# Variants of a helical minibinder against ribosomal protein uS4

A helical tryptophan, surrounded by charged side chains, marked the binding site on small ribosomal subunit protein uS4 from Methanospirillum hungatei JF-1. The starting design was a 94-residue minibinder with three helices.

Target sequence: MGYPGKNHKQYQTPKRPFELSRIEEETRLVIEYGLRNKREVWIAKGALRKYRKAAREIIALQSTGSEQARVERKKDELIGSLQRSGMLSENADIDDVLALKVEQQLDRRLQTQVYRRGFARSPKQARQFITHGHIAIGGRRVTIPGYTVSAKEQEEISYAGSSPLVSDIHSERQRIAKVGR

Starting binder sequence: SREREEKRFELAQLIFSTLRDLAEYARENVGDDDPELAAEVEERFEFLMFILERLIKEAELTPAQRRAVERMYREGVRMYRAYLEAKAEYERRR

Folding the sequences together gives this model.
């Protein structure tokens, strides 16, 4: 027996007025960031859910007044990790973790960084370059568009040495330069 | 009208595309021991299946479009059942 037939009597009200709006927003993110599908949006949202959960736990522990040295270490580790990953600034506090938006997580994708740093003229082209082995981090080829680029690694992005795109006279390099990204 | 039929069918296609992505996401996260995520995914899936059922029963669709949406619905049931079976298997092995 399929889902609707199994629990049809207990089926919830059809009032999810925000569901179509949510699908529309997720579709916008897929287009804007050149993602493959909505799953990639949900992976990013899942990461934020984990960060927010950790932050709420720390805030709750701070209010108890017990073991404050341990709580402070947990806070410093969470914030430091997010700073190293490029999600938070050096002046961030715990409330900034709660305020993180999915776009900030999507910004950490190698695909996004390749596009914004001027190695590709669009997020879609950035994805293609990465999957075809044209992009390196610290001289090592990375072929995963969703690789999470740390704050340090973002400065180490380059064309892979074996790629024709290393040459600045390549016709596609000239097209990328003209976009002015 | 023809315009209304096309809009209803496009909505069905969007919903089904979302169901496929959601089923894949749900299966990938079965082993994460995250009951809040599981509840959210299941609620979204069940609501989208409800919308497909409403489109089949109540919407103005051509006969061909209705058959296509019925196929989408059956595939949605199959995907949801596969997820529930994977979840139950994981819970038994914990």
């Amino acid at each position: 027996m399929g889902y609707p037939g199994k629990n049809h009597k207990q089926y919830q009200t059809p009032k999810r007025p925000f569901e179509l709006s949510r699908i529309e927003e997720e579709t916008r993110l897929v287009i804007e960031y050149g993602l493959r599908n909505k799953r990639e949006v949900w992976i990013a949202k899942g990461a934020l859910r984990k960060y927010r959960k950790a932050a709420r736990e720390i805030i709750a522990l701070q209010s108890t007044g017990s073991e404050q040295a341990r709580v402070e270490r947990k806070k410093d580790e969470l914030i430091g990790s997010l700073q190293r990953s490029g999600m938070l600034s050096e002046n961030a506090d715990i409330d900034d973790v709660l305020a993180l938006k999915v776009e900030q997580q999507l910004d950490r994708r190698l695909q996004t960084q390749v596009y914004r740093r001027g190695f590709a003229r669009s997020p879609k082209q950035a994805r293609q370059f990465i999957t075809h082995g044209h992009i390196a981090i610290g001289g090592r080829r990375v072929t995963i568009p969703g690789y999470t680029v740390s704050a340090k690694e973002q400065e180490e992005i380059s064309y892979a040495g074996s790629s024709p795109l290393v040459s600045d006279i390549h016709s596609e390099r000239q097209r990328i330069a003209k976009v002015g990204r | 009208s023809r315009e209304r039929e096309e809009k209803r069918f496009e909505l069905a296609q969007l919903i089904f595309s979302t169901l496929r992505d959601l089923a894949e996401y749900a299966r990938e996260n079965v082993g994460d021991d995250d009951p809040e995520l599981a509840a959210e995914v299941e609620e979204r899936f069940e609501f989208l299946m409800f919308i497909l059922e409403r489109l089949i029963k109540e919407a103005e669709l051509t006969p061909a479009q209705r058959r296509a949406v019925e196929r989408m619905y059956r595939e949605g049931v199959r995907m949801y059942r596969a997820y529930l079976e994977a979840k139950a298997e994981y819970e038994r092995r914990r």

All structures and binding outcomes described here were computed, not measured. Each trial was built on and compared with the reference, the best design up to that point. Replaced residues always belonged to the binder.

## Trial 1

Helix 2 received isoleucine in place of Met49 and leucine in place of Ile51. Neither old residue touched the target consistently. Predicted affinity was about the same, and the starting design remained the reference. In a shifted pose, Leu51 grazed target Glu19 and Leu20, while Ile49 found no steady partner. These conservative replacements probably added little buried surface.

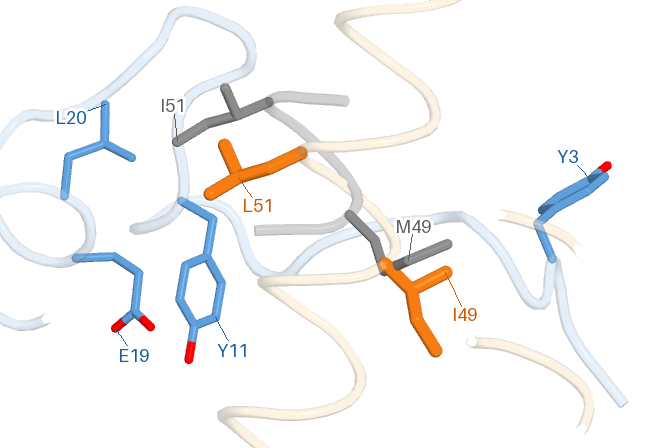
Leucine in place of Ile51 and isoleucine in place of Met49, with old side chains gray, new ones orange, and target Tyr3, Tyr11, Glu19 and Leu20 blue. Each close-up shows one of several predicted models, with close polar atoms joined by dashes; some don't hold up in repeat predictions, and the text doesn't count them.

## Trial 2

Lysine was put in place of Phe50, a helix 2 residue that rested against target Tyr11 and Pro14. The predicted effect was neutral, and the replacement was not kept. The pose shifted, and Lys50 lay against target Tyr11 and formed a backbone hydrogen bond with it. Lysine's long aliphatic stem may have partly stood in for the ring.

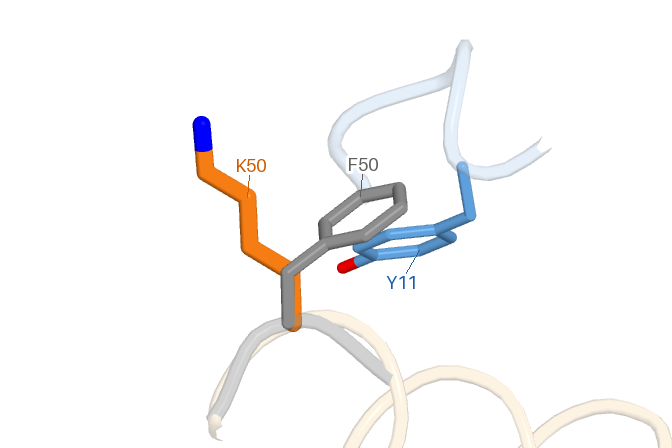
Lysine in place of Phe50 beside target Tyr11, with the old binder overlaid on the new pose.

## Trial 3

This trial combined tyrosine in place of Arg54 on helix 2 with arginine in place of Tyr73 on helix 3. Both old residues lacked lasting target contacts. The pair was predicted to be harmless but no improvement, so the reference stood. Tyr54 packed against and hydrogen-bonded to target Gln12, but the pose shifted and binder Phe47 left target Pro14, possibly offsetting that gain.

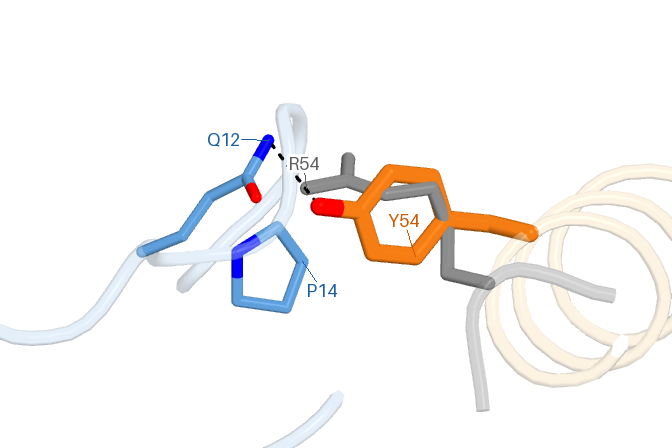
Tyrosine in place of Arg54, with target Gln12 and Pro14.

## Trial 4

The binder took glutamate in place of Asp21 and serine in place of Phe50. On helix 1, Asp21 had touched target Asn37 and Trp42 and hydrogen-bonded to the backbone of target Lys38; Phe50 had covered target Tyr11 and Pro14. Predicted affinity fell, and both replacements were dropped. No reliable pose emerged. Since position 50 had tolerated lysine, the likelier cause was glutamate's extra methylene spoiling the backbone hydrogen bond, although the trial did not separate the two.

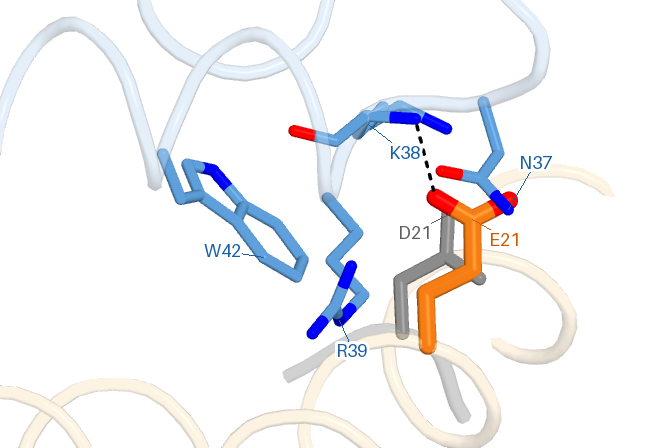
Glutamate in place of Asp21, with target Asn37, Lys38, Arg39 and Trp42.

## Trial 5

Isoleucine in place of Tyr25 was paired with tyrosine in place of Arg81. Tyr25, on helix 1, had nestled against target Arg39, Trp42 and Ile43 and hydrogen-bonded to the tryptophan's backbone. Arg81, on helix 3, had no regular partner. The variant was a far poorer predicted binder and was discarded. It could not be placed on the target with confidence. Isoleucine lacks both the broad ring and the hydroxyl, which plausibly explained the loss, though Tyr81 may have contributed.

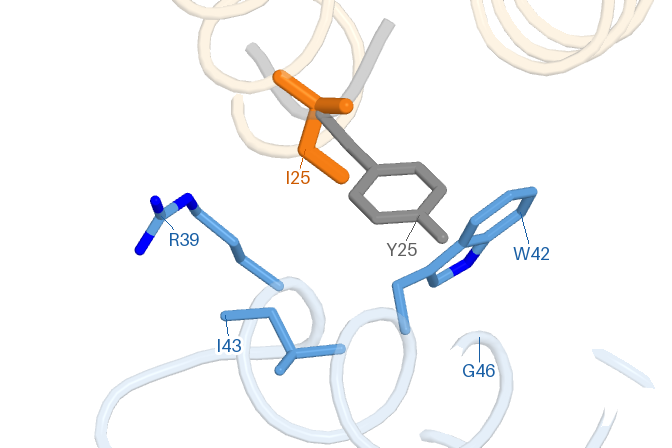
Isoleucine in place of Tyr25, with target Arg39, Trp42, Ile43 and Gly46.

## Trial 6

Helix 3 received arginine in place of Tyr73 and glutamate in place of Arg81, two residues without steady target contacts. Predicted affinity rose, and this variant became the reference. Glu81 lay against target Met1, whereas Arg73 remained unengaged. The contact with the target's amino terminus may have helped, but neither replacement could be credited alone.

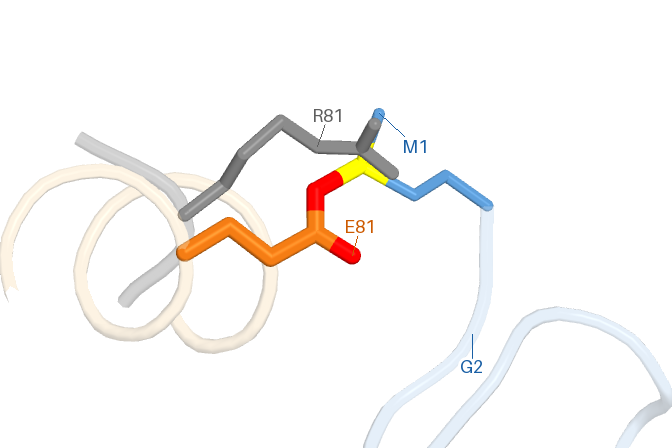
Glutamate in place of Arg81, with target Met1 and Gly2.

## Trial 7

Isoleucine in place of Met49 and leucine in place of Ile51 were tried again. In the new reference, Met49 leaned on target Tyr3 and Ile51 brushed target Leu20. This time the predicted effect was positive, and both were carried forward. Ile49 held no lasting contact, and Leu51 lightly touched target Glu19 and Leu20. Elsewhere, binder Thr18 and Arg44 gained packing against target Lys38 and Trp42, respectively, and binder Glu46 formed a salt bridge with target Lys9. The benefit seemed indirect and, given trial 1, dependent on the surrounding sequence.

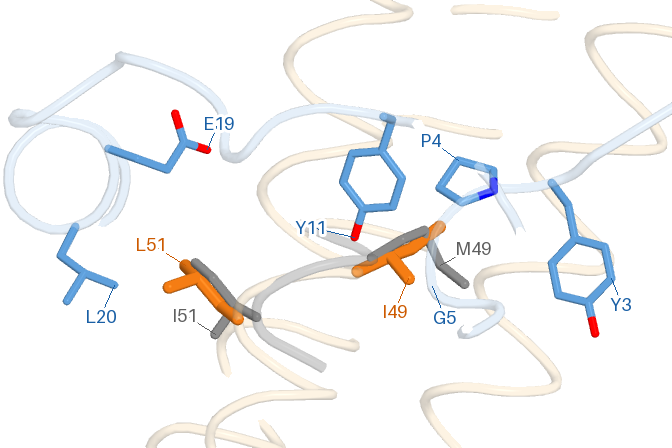
Isoleucine in place of Met49 and leucine in place of Ile51, with target residues including Tyr3, Tyr11, Glu19 and Leu20.

## Trial 8

Aspartate was put in place of Arg44 on helix 2. The arginine had formed salt bridges with target Glu19 and Glu26 and packed against target Trp42 and the like-charged Arg22. Predicted affinity fell sharply, so arginine was retained. In a shifted pose, Asp44 paired with target Arg16 and Arg22 but sat near the negative charge of target Glu19. The new salt bridges apparently could not compensate for that repulsion and the loss of arginine's reach across the glutamates.

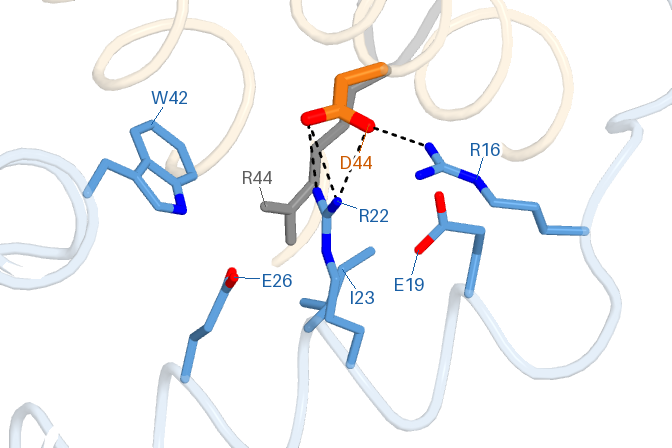
Aspartate in place of Arg44, with target residues including Arg16, Glu19, Arg22 and Glu26.

## Trial 9

Helix 2 took glycine in place of Phe50, which had rested on target Pro14, and tyrosine in place of Arg54, which had no consistent partner. Predicted affinity hardly moved, and the reference was unchanged. Gly50 skimmed target Tyr11, Gln12 and Thr13, and Tyr54 just reached the last of these. Removing an entire ring at no net cost suggested that Phe50 contributed little.

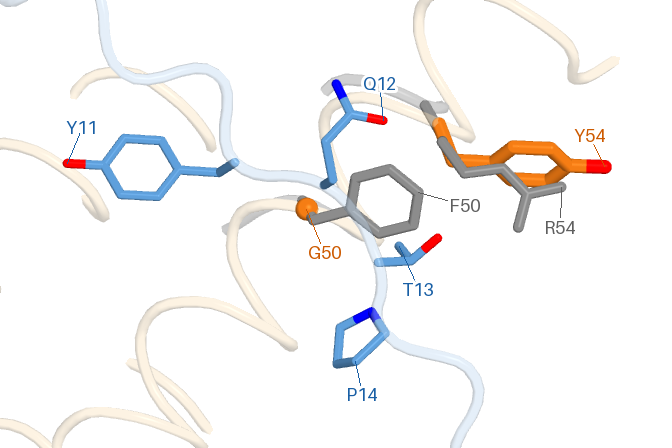
Glycine in place of Phe50 and tyrosine in place of Arg54, with target Tyr11, Gln12, Thr13 and Pro14.

## Trial 10

Serine in place of Phe47 on helix 2 accompanied arginine in place of Glu81. Phe47 had contacted target Pro14 and Glu19, and Glu81 by then touched target Tyr3. The combination was predicted to be harmless, without gain, and was not adopted. The pose shifted, with Ser47 against target Arg16 and Glu19 and Arg81 hydrogen-bonded to target Tyr3. Neither the ring at 47 nor the negative charge at 81 appeared essential, although opposing effects could have cancelled.

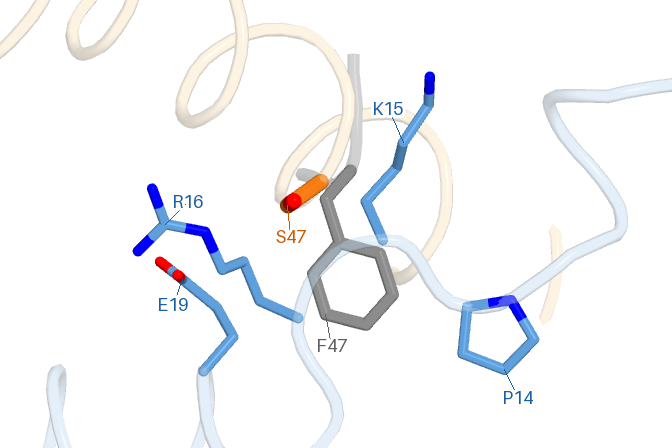
Serine in place of Phe47, with target Pro14, Lys15, Arg16 and Glu19.

## Trial 11

The replacements were glutamine in place of Asp34, in the loop after helix 1, and tyrosine in place of Glu46, on helix 2. These acids had formed salt bridges with target Arg49 and Lys9, respectively. The predicted effect was strongly negative, and neither replacement was kept. No dependable pose was obtained. Removing negative charges that faced basic target residues was a plausible cause, but each replacement's share was unresolved.

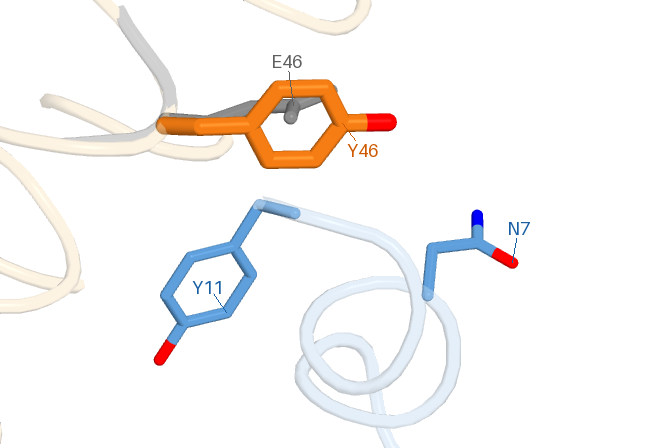
Tyrosine in place of Glu46 near target Asn7 and Tyr11, with the old binder overlaid on the new pose.

## Trial 12

Isoleucine was put in place of Phe47, whose ring lay against target Pro14 and Glu19. The variant was a slightly better predicted binder and became the reference. Ile47 kept those contacts and added target Arg16, while binder Leu51 settled against target Glu19. A compact hydrophobic side chain may have fitted this surface more closely. The salt bridge from binder Glu46 to target Lys9 disappeared, suggesting that it was dispensable here.

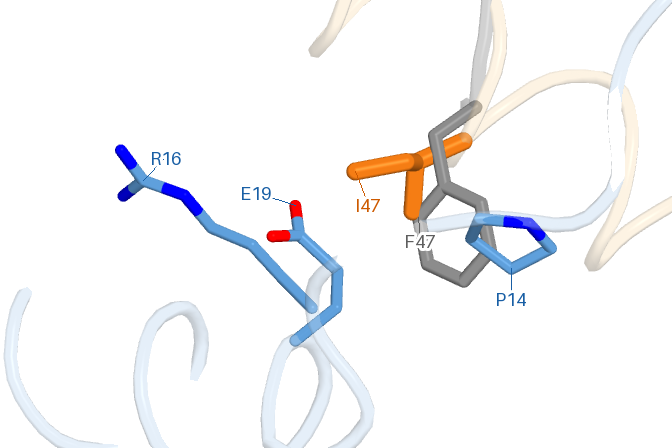
Isoleucine in place of Phe47, with target Pro14, Arg16 and Glu19.

## Trial 13

Lysine in place of Leu22 on helix 1 was combined with tyrosine in place of Arg54. Leu22 had packed against target Trp42, and Arg54 had no stable contact. Predicted affinity was essentially unchanged, and the reference stood. The binder adopted a different pose, however, with Lys22 against target Phe18 and Tyr54 grazing target Ser63. The result therefore did not show that lysine would suit the original position beside the tryptophan.

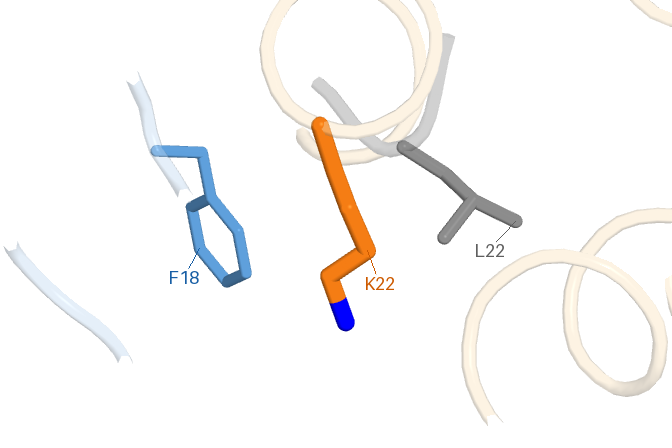
Lysine in place of Leu22 beside target Phe18, with the old binder overlaid on the new pose.

## Trial 14

Helix 2 received lysine in place of Leu48, which had leaned on target Glu19. The predicted effect was negligible, and leucine was retained. Lysine might have been expected to pair with that glutamate, but the binder took a different pose in which Lys48 had no steady partner. The contacts did not explain the unchanged outcome.

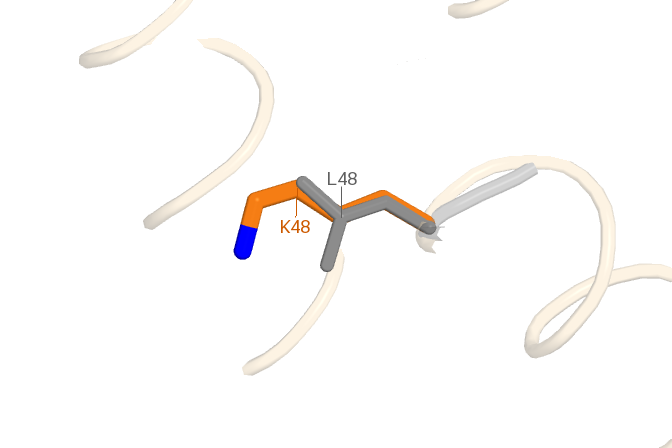
Lysine in place of Leu48, with the old binder overlaid on the new pose and no target residue near enough to draw.

## Trial 15

Glycine in place of Phe50 was tested alone, removing the ring that rested on target Pro14. It was predicted to be slightly helpful and was kept. Gly50 made only glancing contact with target Tyr11, which did not account for the gain. Together with trials 2 and 9, this suggested that the target loop needed no bulky partner here.

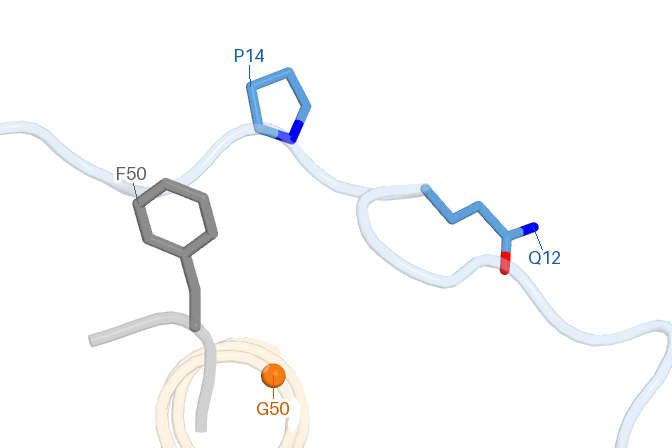
Glycine in place of Phe50, with target Gln12 and Pro14.

## The resulting design and the target's preferences

The best design overall came from trial 15: SREREEKRFELAQLIFSTLRDLAEYARENVGDDDPELAAEVEERFEILIGLLERLIKEAELTPAQRRAVERMRREGVRMYEAYLEAKAEYERRR

It carried Ile47, Ile49, Gly50, Leu51, Arg73 and Glu81, and was a far better predicted binder than the starting design, with a confidently modelled interface.

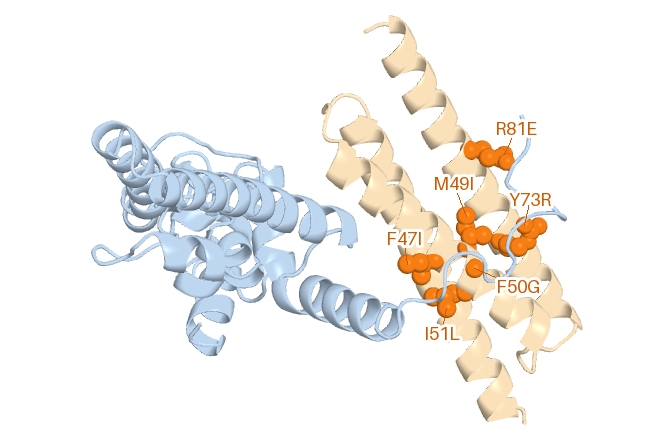
The final complex, with the target pale blue, the binder pale orange and side chains differing from the start as orange spheres.

The predictions favored a binder whose helix 1 gathered Thr18, Asp21, Leu22 and Tyr25 around target Trp42. A short acid at 21, hydrogen-bonded to the target backbone, and an aromatic ring at 25 appeared most worth preserving, although both were tested only in paired replacements. Nearby, binder Glu24 and Glu28 formed salt bridges with target Arg39, as binder Asp34 did with target Arg49.

On helix 2, the clearest preference was for a long, positive side chain at 44, bridging target Glu19 and Glu26. Aliphatic residues at binder positions 47, 48 and 51 packed around target Glu19, and the predictions slightly favored isoleucine at 47 and glycine at 50 over phenylalanine. Variants with lysine at 22 or 48 changed pose without predicted gain. The predictions argued most strongly against an acid at 44, against neutralizing binder Asp34 and Glu46 together, and against the pair of replacements that removed the ring of binder Tyr25.